# Fitting an antibody to a PTS sugar transporter subunit IIB

How does an antibody grip a surface that is part grease, part bare backbone and part charge? This site on PTS sugar transporter subunit IIB, from Clostridia, offers flexible methionines, a glycine-rich loop and helices bearing lysines and glutamates. Each calls for different chemistry.

Target: MKIITVCGMGLGTSLMMKMNIESVLKKLGKSAQIDNVDLGSIKGVDADLIIASKEMETRLNSLKCPKIFINNLIDQSELEQKLRDFFKN

Starting antibody Fv: VH: EVKLVESGGGLVKPGGSLKLSCAASGFTLSSYFMSWIRQTPEKRLEWVATIAGYGSSAYYPDSVKGRFTISKDNARNTLYLQMSSLRSGDTALYYCTRLDYKTIAFDVWGQGTTVTVSS VL: DVLMTQTPLSLPVSLGDQASISCRSSQSLVGFGGIIDLEWYLQKPGQSPKLLIYKLSNRFSGVPDRFSGSGSGTDFTLKISRVEAEDLGVYYCFQNYYVPPTFGSGTKLEIK

Predicted starting complex, target first:
Amino acid sequence: MKIITVCGMGLGTSLMMKMNIESVLKKLGKSAQIDNVDLGSIKGVDADLIIASKEMETRLNSLKCPKIFINNLIDQSELEQKLRDFFKN
Amino acid sequence: EVKLVESGGGLVKPGGSLKLSCAASGFTLSSYFMSWIRQTPEKRLEWVATIAGYGSSAYYPDSVKGRFTISKDNARNTLYLQMSSLRSGDTALYYCTRLDYKTIAFDVWGQGTTVTVSS
Amino acid sequence: DVLMTQTPLSLPVSLGDQASISCRSSQSLVGFGGIIDLEWYLQKPGQSPKLLIYKLSNRFSGVPDRFSGSGSGTDFTLKISRVEAEDLGVYYCFQNYYVPPTFGSGTKLEIK
């Protein structure tokens, strides 16, 4: 499973977002390859899921890949709920 | 009251090992990213480790990667730093810190625990 | 690693003076989203560091409005409009834009 992350903040914050996703996936018994992609490189991305900060929504809506938008990049509860919902199908 | 209390520091010879503890009170440890930051004798601040709230993802600078392990016991509300292969350059006051999720900054610091690596 | 250089290393002041502390990064801290993840911490004598400013210019809760942060690119400034005795100590800038996150060398604010 391949997850692409998109964050409008710095690389240190992008790492924290990745760490948050890794921890939640492990709690859910899942694993994924997680790569961060800047907004300028997102076109043509082939991934199973895009996870991005909420402010990116309007810039990513045209992509066909499934998307999860989160309000706080390091909020475990928000991410867990949205990933549980995603994995229900 | 939100509080962090470090313990477990001491004098250790080069190559030795030491485990630091940080007791958290006033908040649920599993809800927060936690870090260790150290202050050298020259008063420089250096980031040492960060762990995600659920505790299964951790990250380190190259200077300590492979020698230090951050972990947490969420049932005991306690953060740990396991240190091995200690060097004189690891001599410092070690702070436990909480990352606030609104500011994404270190909003709570403990008083620190001193590690001295000396022959 | 991103080097954070603070000047001056020591800043002697009289109470009531304006103080200005500079922090310079070896690389631009401006992300493609325009947010600058620069922070300021104060360590008073005998205490642990405390958060003052986050995301360049936002005062943390309880921080007096005499503190202000500003800057762009690689050059950042913390200003104290009227220094009080409780403001004395060592000020550190901090970046979390690049990995590893790094602190500045520190600026000691002290009485003349």

All structures and binding outcomes here are computed predictions, not measurements. Antibody residues carry a VH or VL label and are numbered sequentially along each chain; unlabelled residues belong to the target. Each round mutates the running best and is compared with it.

## Round 1: VH G53L + Y54D

Q: In CDR-H2, VH G53 grazes Q76, while VH Y54 lies against S23, V24, K27, Q76 and E80, hydrogen-bonding to the last two. What do leucine and aspartate do here?

A: Predicted affinity decreases sharply, and the starting design stays. The model finds no reliable pose. Losing the ring, bringing a negative charge near E80 or crowding the glycine's space could each be responsible.

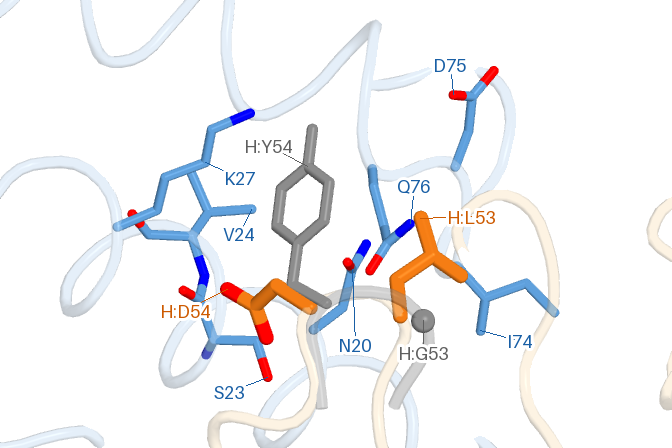
VH G53L + Y54D laid onto the earlier pose near S23, K27 and Q76, with old side chains gray, new ones orange and target residues blue. Here and below, any dashes link polar atoms that lie close in one sampled model; the description keeps to bonds found in a majority of the models.

## Round 2: VH F106M

Q: VH F106, in CDR-H3, makes no lasting contact with the target. Does methionine there matter?

A: The modelled interface improves, and VH F106M is carried forward. The methionine makes no lasting contact either, but VH I104 shifts from M9 to I74, and VH L99 lets go of I74. The effect is probably indirect, through the loop's shape.

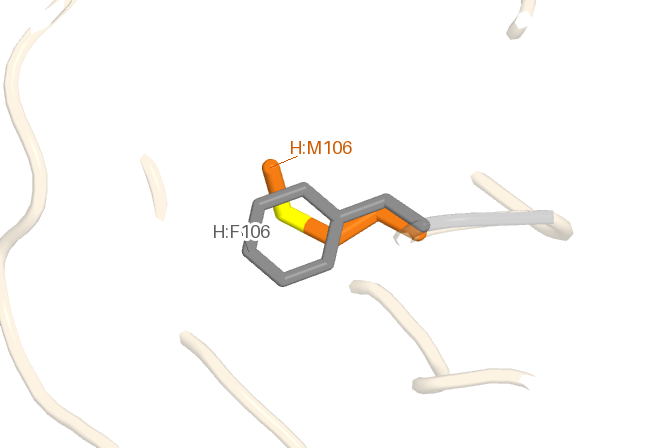
VH F106M, with no target residue close enough to draw.

## Round 3: VH A52R + S56Q

Q: VH A52 rests on M19, and VH S56 hydrogen-bonds to S23 and touches K26. What happens with longer polar side chains?

A: The variant is a far poorer predicted binder, with no dependable pose, and is dropped. Arginine may be too bulky and charged beside M19, though the glutamine could contribute.

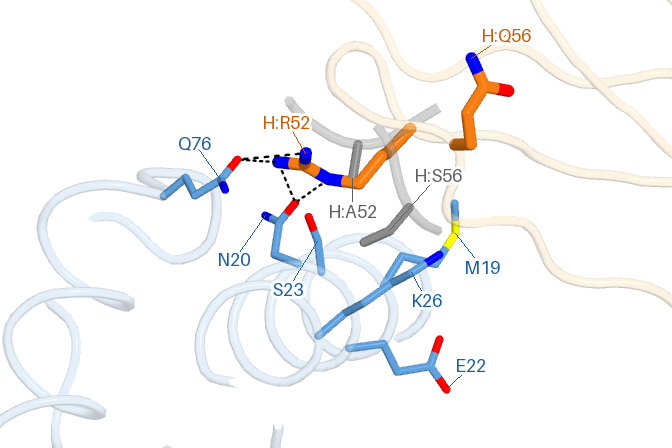
VH A52R + S56Q with M19, E22, S23 and K26.

## Round 4: VH L99N

Q: VH L99 sits against M16. How does asparagine, similar in size but polar, compare?

A: The modelled interface deteriorates badly, so leucine stays. Asparagine hardly reaches M16, and VL Y98 loses L11. An amide probably pays to shed its water here and gets little back from methionine.

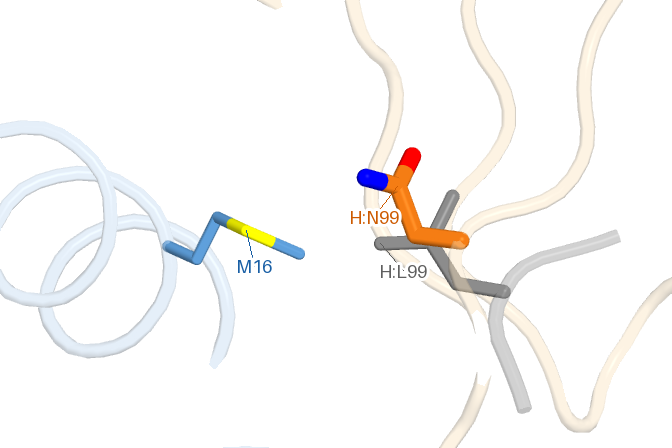
VH L99N beside M16.

## Round 5: VH L99I

Q: What about isoleucine in place of the same leucine against M16?

A: Predicted affinity increases, and VH L99I joins the running best. The M16 contact persists, although VH Y101 loses its backbone hydrogen bond to N72. Together with round 4, this suggests a hydrophobic position. The contacts don't explain isoleucine's edge over leucine.

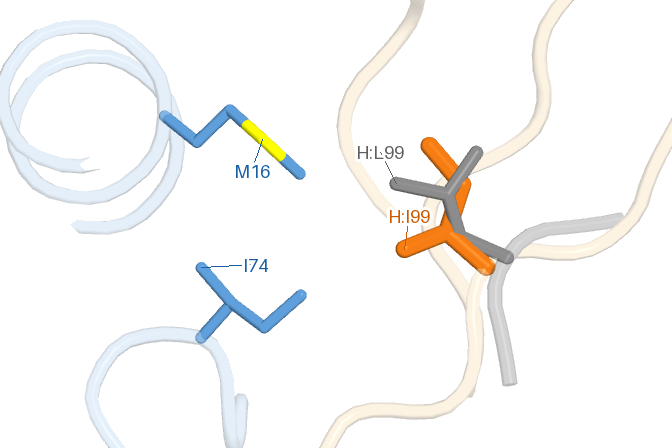
VH L99I with M16 and I74.

## Round 6: VH Y54L + VL Y97P

Q: VH Y54 now hydrogen-bonds to K27 as well as Q76 and E80. VL Y97 touches G10 and bonds backbone to backbone with L11 and G12. What if they become leucine and proline?

A: Predicted affinity falls steeply, and both tyrosines stay. Leucine loses E80 and the bond to K27. Proline keeps the backbone bonds but loses G10, while VH I99 and VH I104 slip off M16. Either substitution could have loosened the fit.

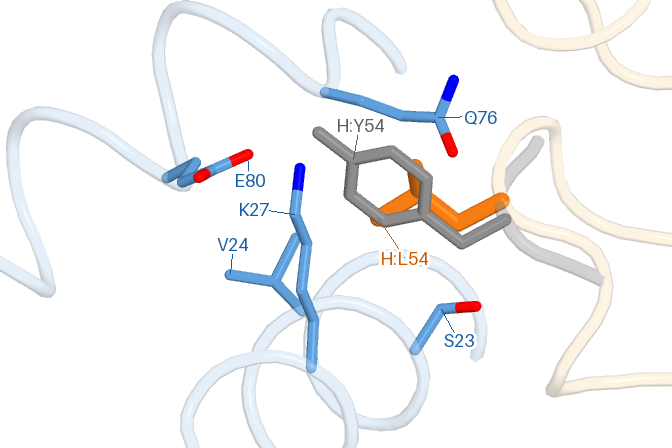
VH Y54L with S23, V24, K27, Q76 and E80.

## Round 7: VL G31E

Q: VL G31, in CDR-L1, has no persistent target contact. What does glutamate bring?

A: Predicted affinity is essentially unchanged, and the running best stands. Glutamate finds no regular partner and may simply face solvent.

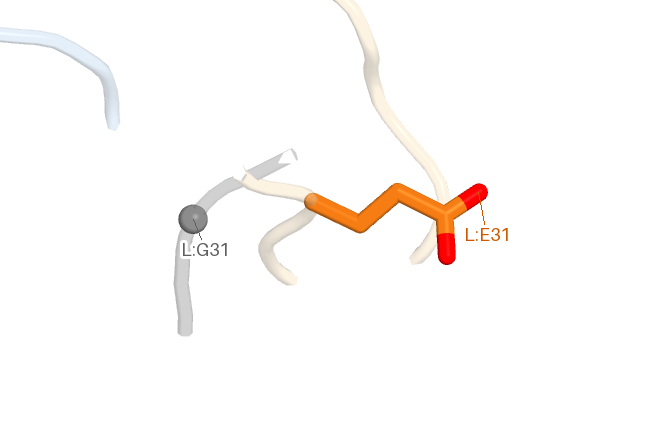
VL G31E, with the old binder laid onto the new pose and no target residue near enough to draw.

## Round 8: VH S56N

Q: VH S56 hydrogen-bonds to S23 and leans on K26. How does asparagine alone fare?

A: The modelled interface is about as good as before, so serine stays. Asparagine adds hydrogen bonds with S23 and K26, while VH Y54 loses its packing against E80. The new bonds may merely replace bonds to water.

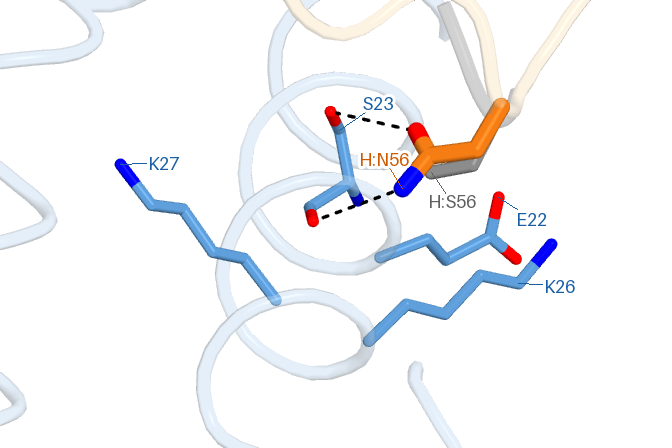
VH S56N with E22, S23, K26 and K27.

## Round 9: VH I104Y

Q: VH I104 touches M16 and I74. What does tyrosine do in its place?

A: This is a poorer predicted binder and is set aside. Tyrosine keeps I74, reaches M9, T13 and L73, and hydrogen-bonds to the L73 backbone. However, it gives up M16, and VH Y101 loses D75. Covering M16 may matter more than spreading contacts widely.

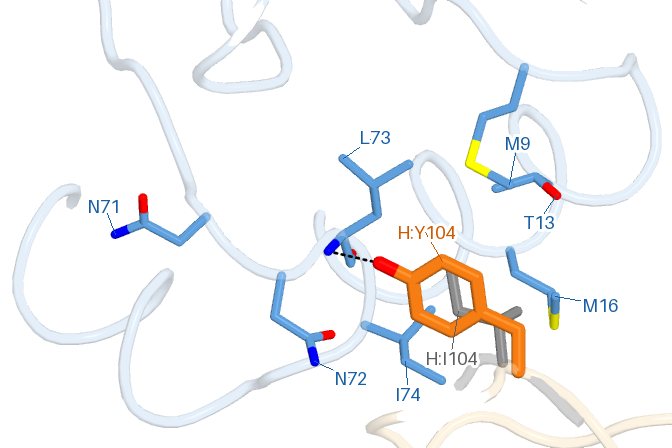
VH I104Y with M9, T13, M16, L73 and I74.

## Round 10: VH A52N + A105L

Q: VH A52 contacts M19, while VH A105 has no regular target partner. What follows when both grow?

A: The modelled interface deteriorates severely, and both alanines stay. Asparagine still meets M19 and leucine finds no partner. VL F32 gains M56 and R59, but VH S30 loses its bond to Q76, and VH Y54 loses V24 and its bond to K27. Crowding by either mutation may shift the antibody.

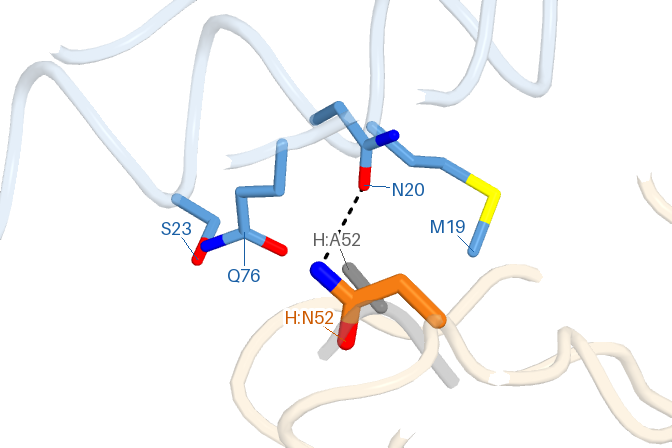
VH A52N with M19, N20, S23 and Q76.

## Round 11: VL G33L

Q: VL G33 only brushes G8. What happens when it acquires a leucine side chain?

A: The result is a better predicted binder and becomes the running best. Leucine nestles against G8, E55 and M56, and its backbone hydrogen-bonds to that of G8. It likely covers surface that glycine left open while steadying the backbone pairing.

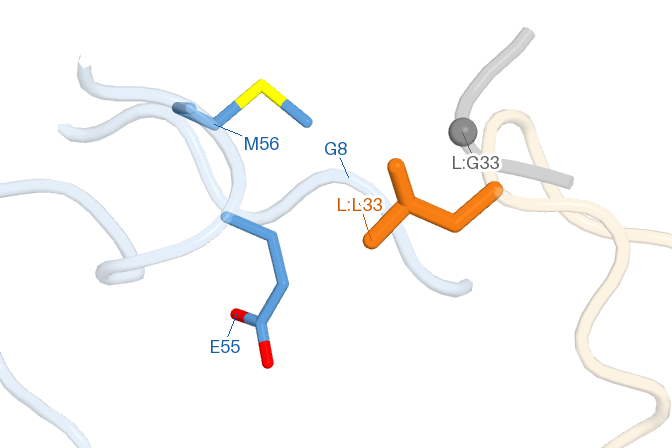
VL G33L with G8, E55 and M56.

## Round 12: VH S31D

Q: VH S31 makes glancing contact with Q76. Does a negative charge change anything?

A: Predicted affinity holds level, and serine is retained. Aspartate only skims Q76 too, suggesting a peripheral position.

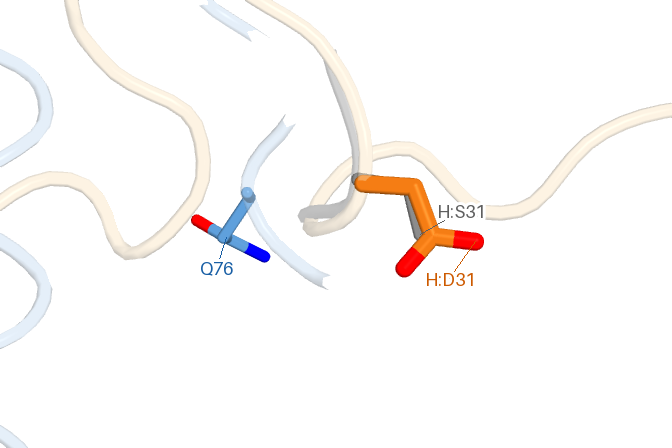
VH S31D beside Q76.

## Round 13: VH Y59E + VL G31P

Q: VH Y59 lies on L15 and M19, and VL G31 now grazes G8 and M9. How do glutamate and proline fare together?

A: Predicted affinity increases, and both mutations are carried forward. Glutamate keeps L15 and M19, presumably through its methylene groups. Proline settles against M9 and may stiffen CDR-L1. Neither is tested alone, so the credit belongs to the pair.

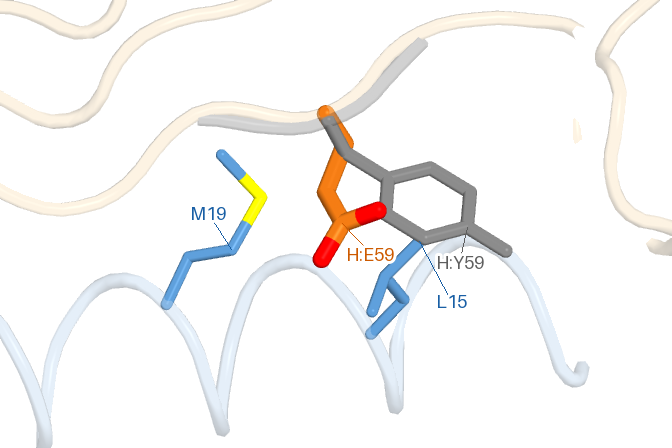
VH Y59E with L15 and M19.

## Round 14: VH F33N

Q: VH F33, in CDR-H1, spans M16, M19, N20 and I74. What does asparagine make of this spot?

A: Predicted affinity drops heavily, and phenylalanine stays. No convincing pose emerges. A small amide probably cannot replace a ring that bridges this largely hydrophobic patch.

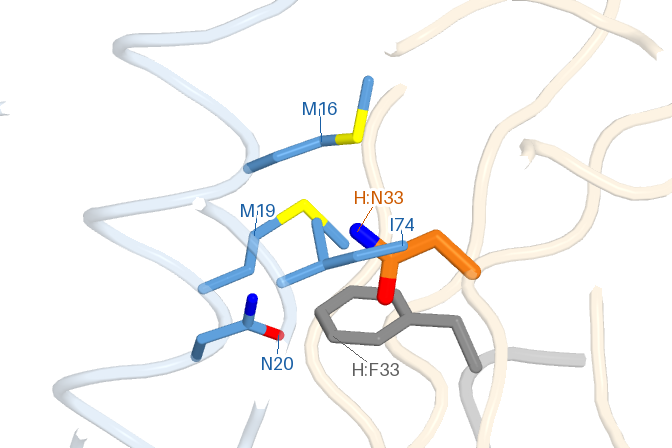
VH F33N with M16, M19, N20 and I74.

## Round 15: VH K102G

Q: VH K102 lightly touches N72. What does removing its side chain do?

A: The modelled interface deteriorates, so lysine remains. The faint N72 contact persists, and a backbone bond to S23 passes from VH Y54 to VH G55. These contacts explain little; glycine may make CDR-H3 too flexible.

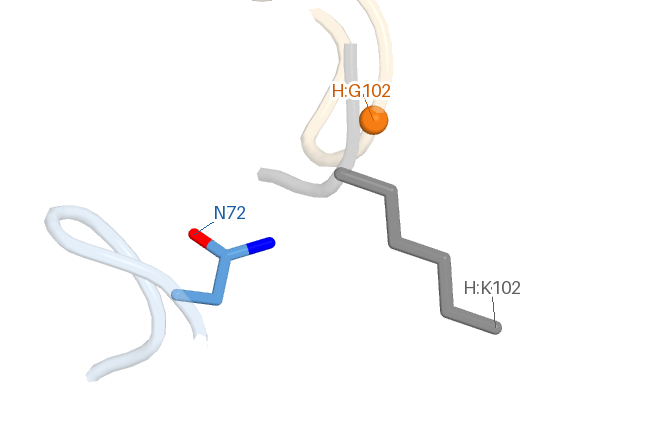
VH K102G beside N72.

## Round 16: VH Y54F + S57N

Q: VH Y54 hydrogen-bonds to K27 and E80, while VH S57 touches M19 and bonds to E22. How do phenylalanine and asparagine compare?

A: The pair makes a poorer predicted binder and is not kept. Phenylalanine preserves the packing and backbone bonds but, lacking a hydroxyl, loses the bonds to K27 and E80. Asparagine holds E22 but leaves M19, as does VH T50. Either set of losses could explain the decline.

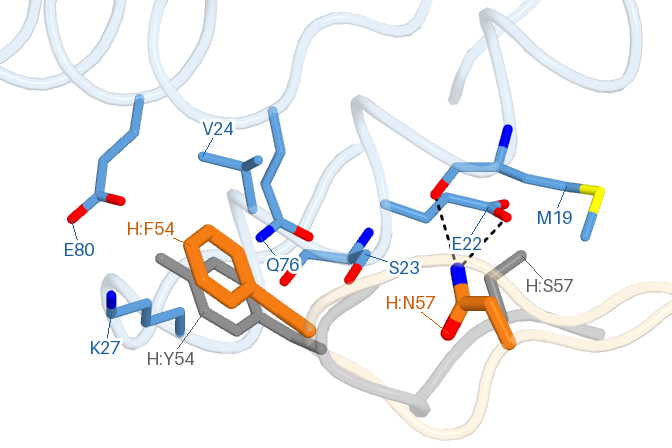
VH Y54F + S57N with M19, E22, K27 and E80.

## Round 17: VH Y54L + I104M

Q: VH Y54 stretches from S23 to E80, and VH I104 bridges M16 and I74. What do leucine and methionine offer?

A: Predicted affinity decreases, leaving the running best in place. Leucine loses E80 and all the tyrosine's hydrogen bonds. Methionine keeps I74 but trades M16 for T13. Both changes echo earlier losses, and their effects cannot be separated.

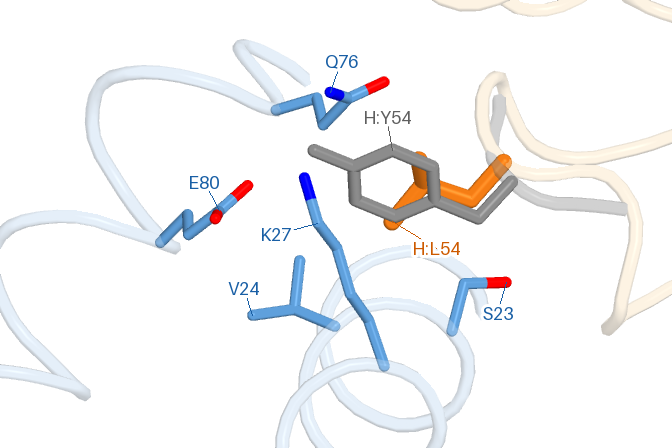
VH Y54L with S23, V24, K27, Q76 and E80.

## Round 18: VL I35V

Q: VL I35 rests against M9. Does trimming one carbon matter?

A: The modelled interface is much the same, and isoleucine stays. Valine still reaches M9, so the extra carbon seems dispensable.

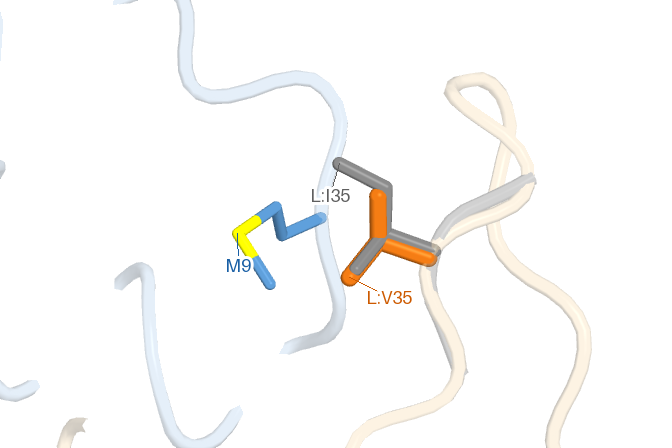
VL I35V beside M9.

## What this target wants

The best design overall comes from round 13 and carries VH Y59E + L99I + F106M and VL G31P + G33L. It is a far better predicted binder than the start, with a confidently modelled interface.

Final design: VH: EVKLVESGGGLVKPGGSLKLSCAASGFTLSSYFMSWIRQTPEKRLEWVATIAGYGSSAEYPDSVKGRFTISKDNARNTLYLQMSSLRSGDTALYYCTRIDYKTIAMDVWGQGTTVTVSS VL: DVLMTQTPLSLPVSLGDQASISCRSSQSLVPFLGIIDLEWYLQKPGQSPKLLIYKLSNRFSGVPDRFSGSGSGTDFTLKISRVEAEDLGVYYCFQNYYVPPTFGSGTKLEIK

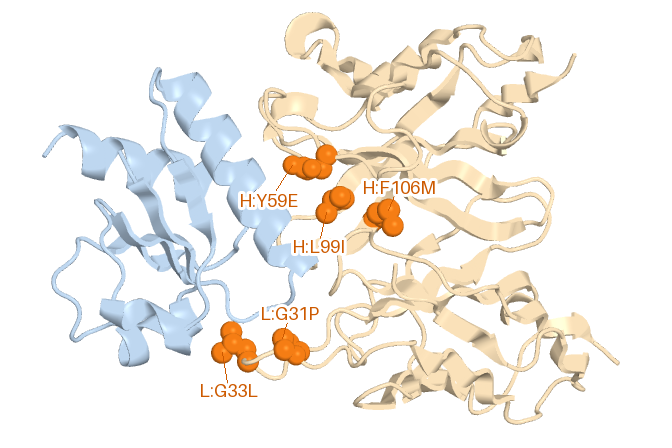
The final complex, with the target pale blue, the binder pale orange and side chains that differ from the start as orange spheres.

The predictions favor a hydrophobic center over M16, M19 and I74: an aromatic ring at VH F33 and branched aliphatic side chains at VH I99 and VH I104. Behind them, VH M106 appears to help indirectly.

Along the charged helices, they favor VH Y54, whose ring supplies packing and whose hydroxyl reaches K27 and E80, and a small VH A52 beside M19. Every replacement at these two positions accompanies another mutation, so that evidence is less direct.

At the glycine-rich loop, the favored design pairs backbones through VL L33, VL N96 and VL Y97, with the leucine also covering E55 and M56. VL I35 meets M9, where valine serves about equally well. VL P31 and VH E59 are supported as a pair.

The predictions argue against small polar residues in the hydrophobic center, VH 104 replacements that abandon M16, and glycine at VH 102. Extra charge or hydrogen bonding at the rim, as with VH S31D, VH S56N or VL G31E, brings no clear predicted gain.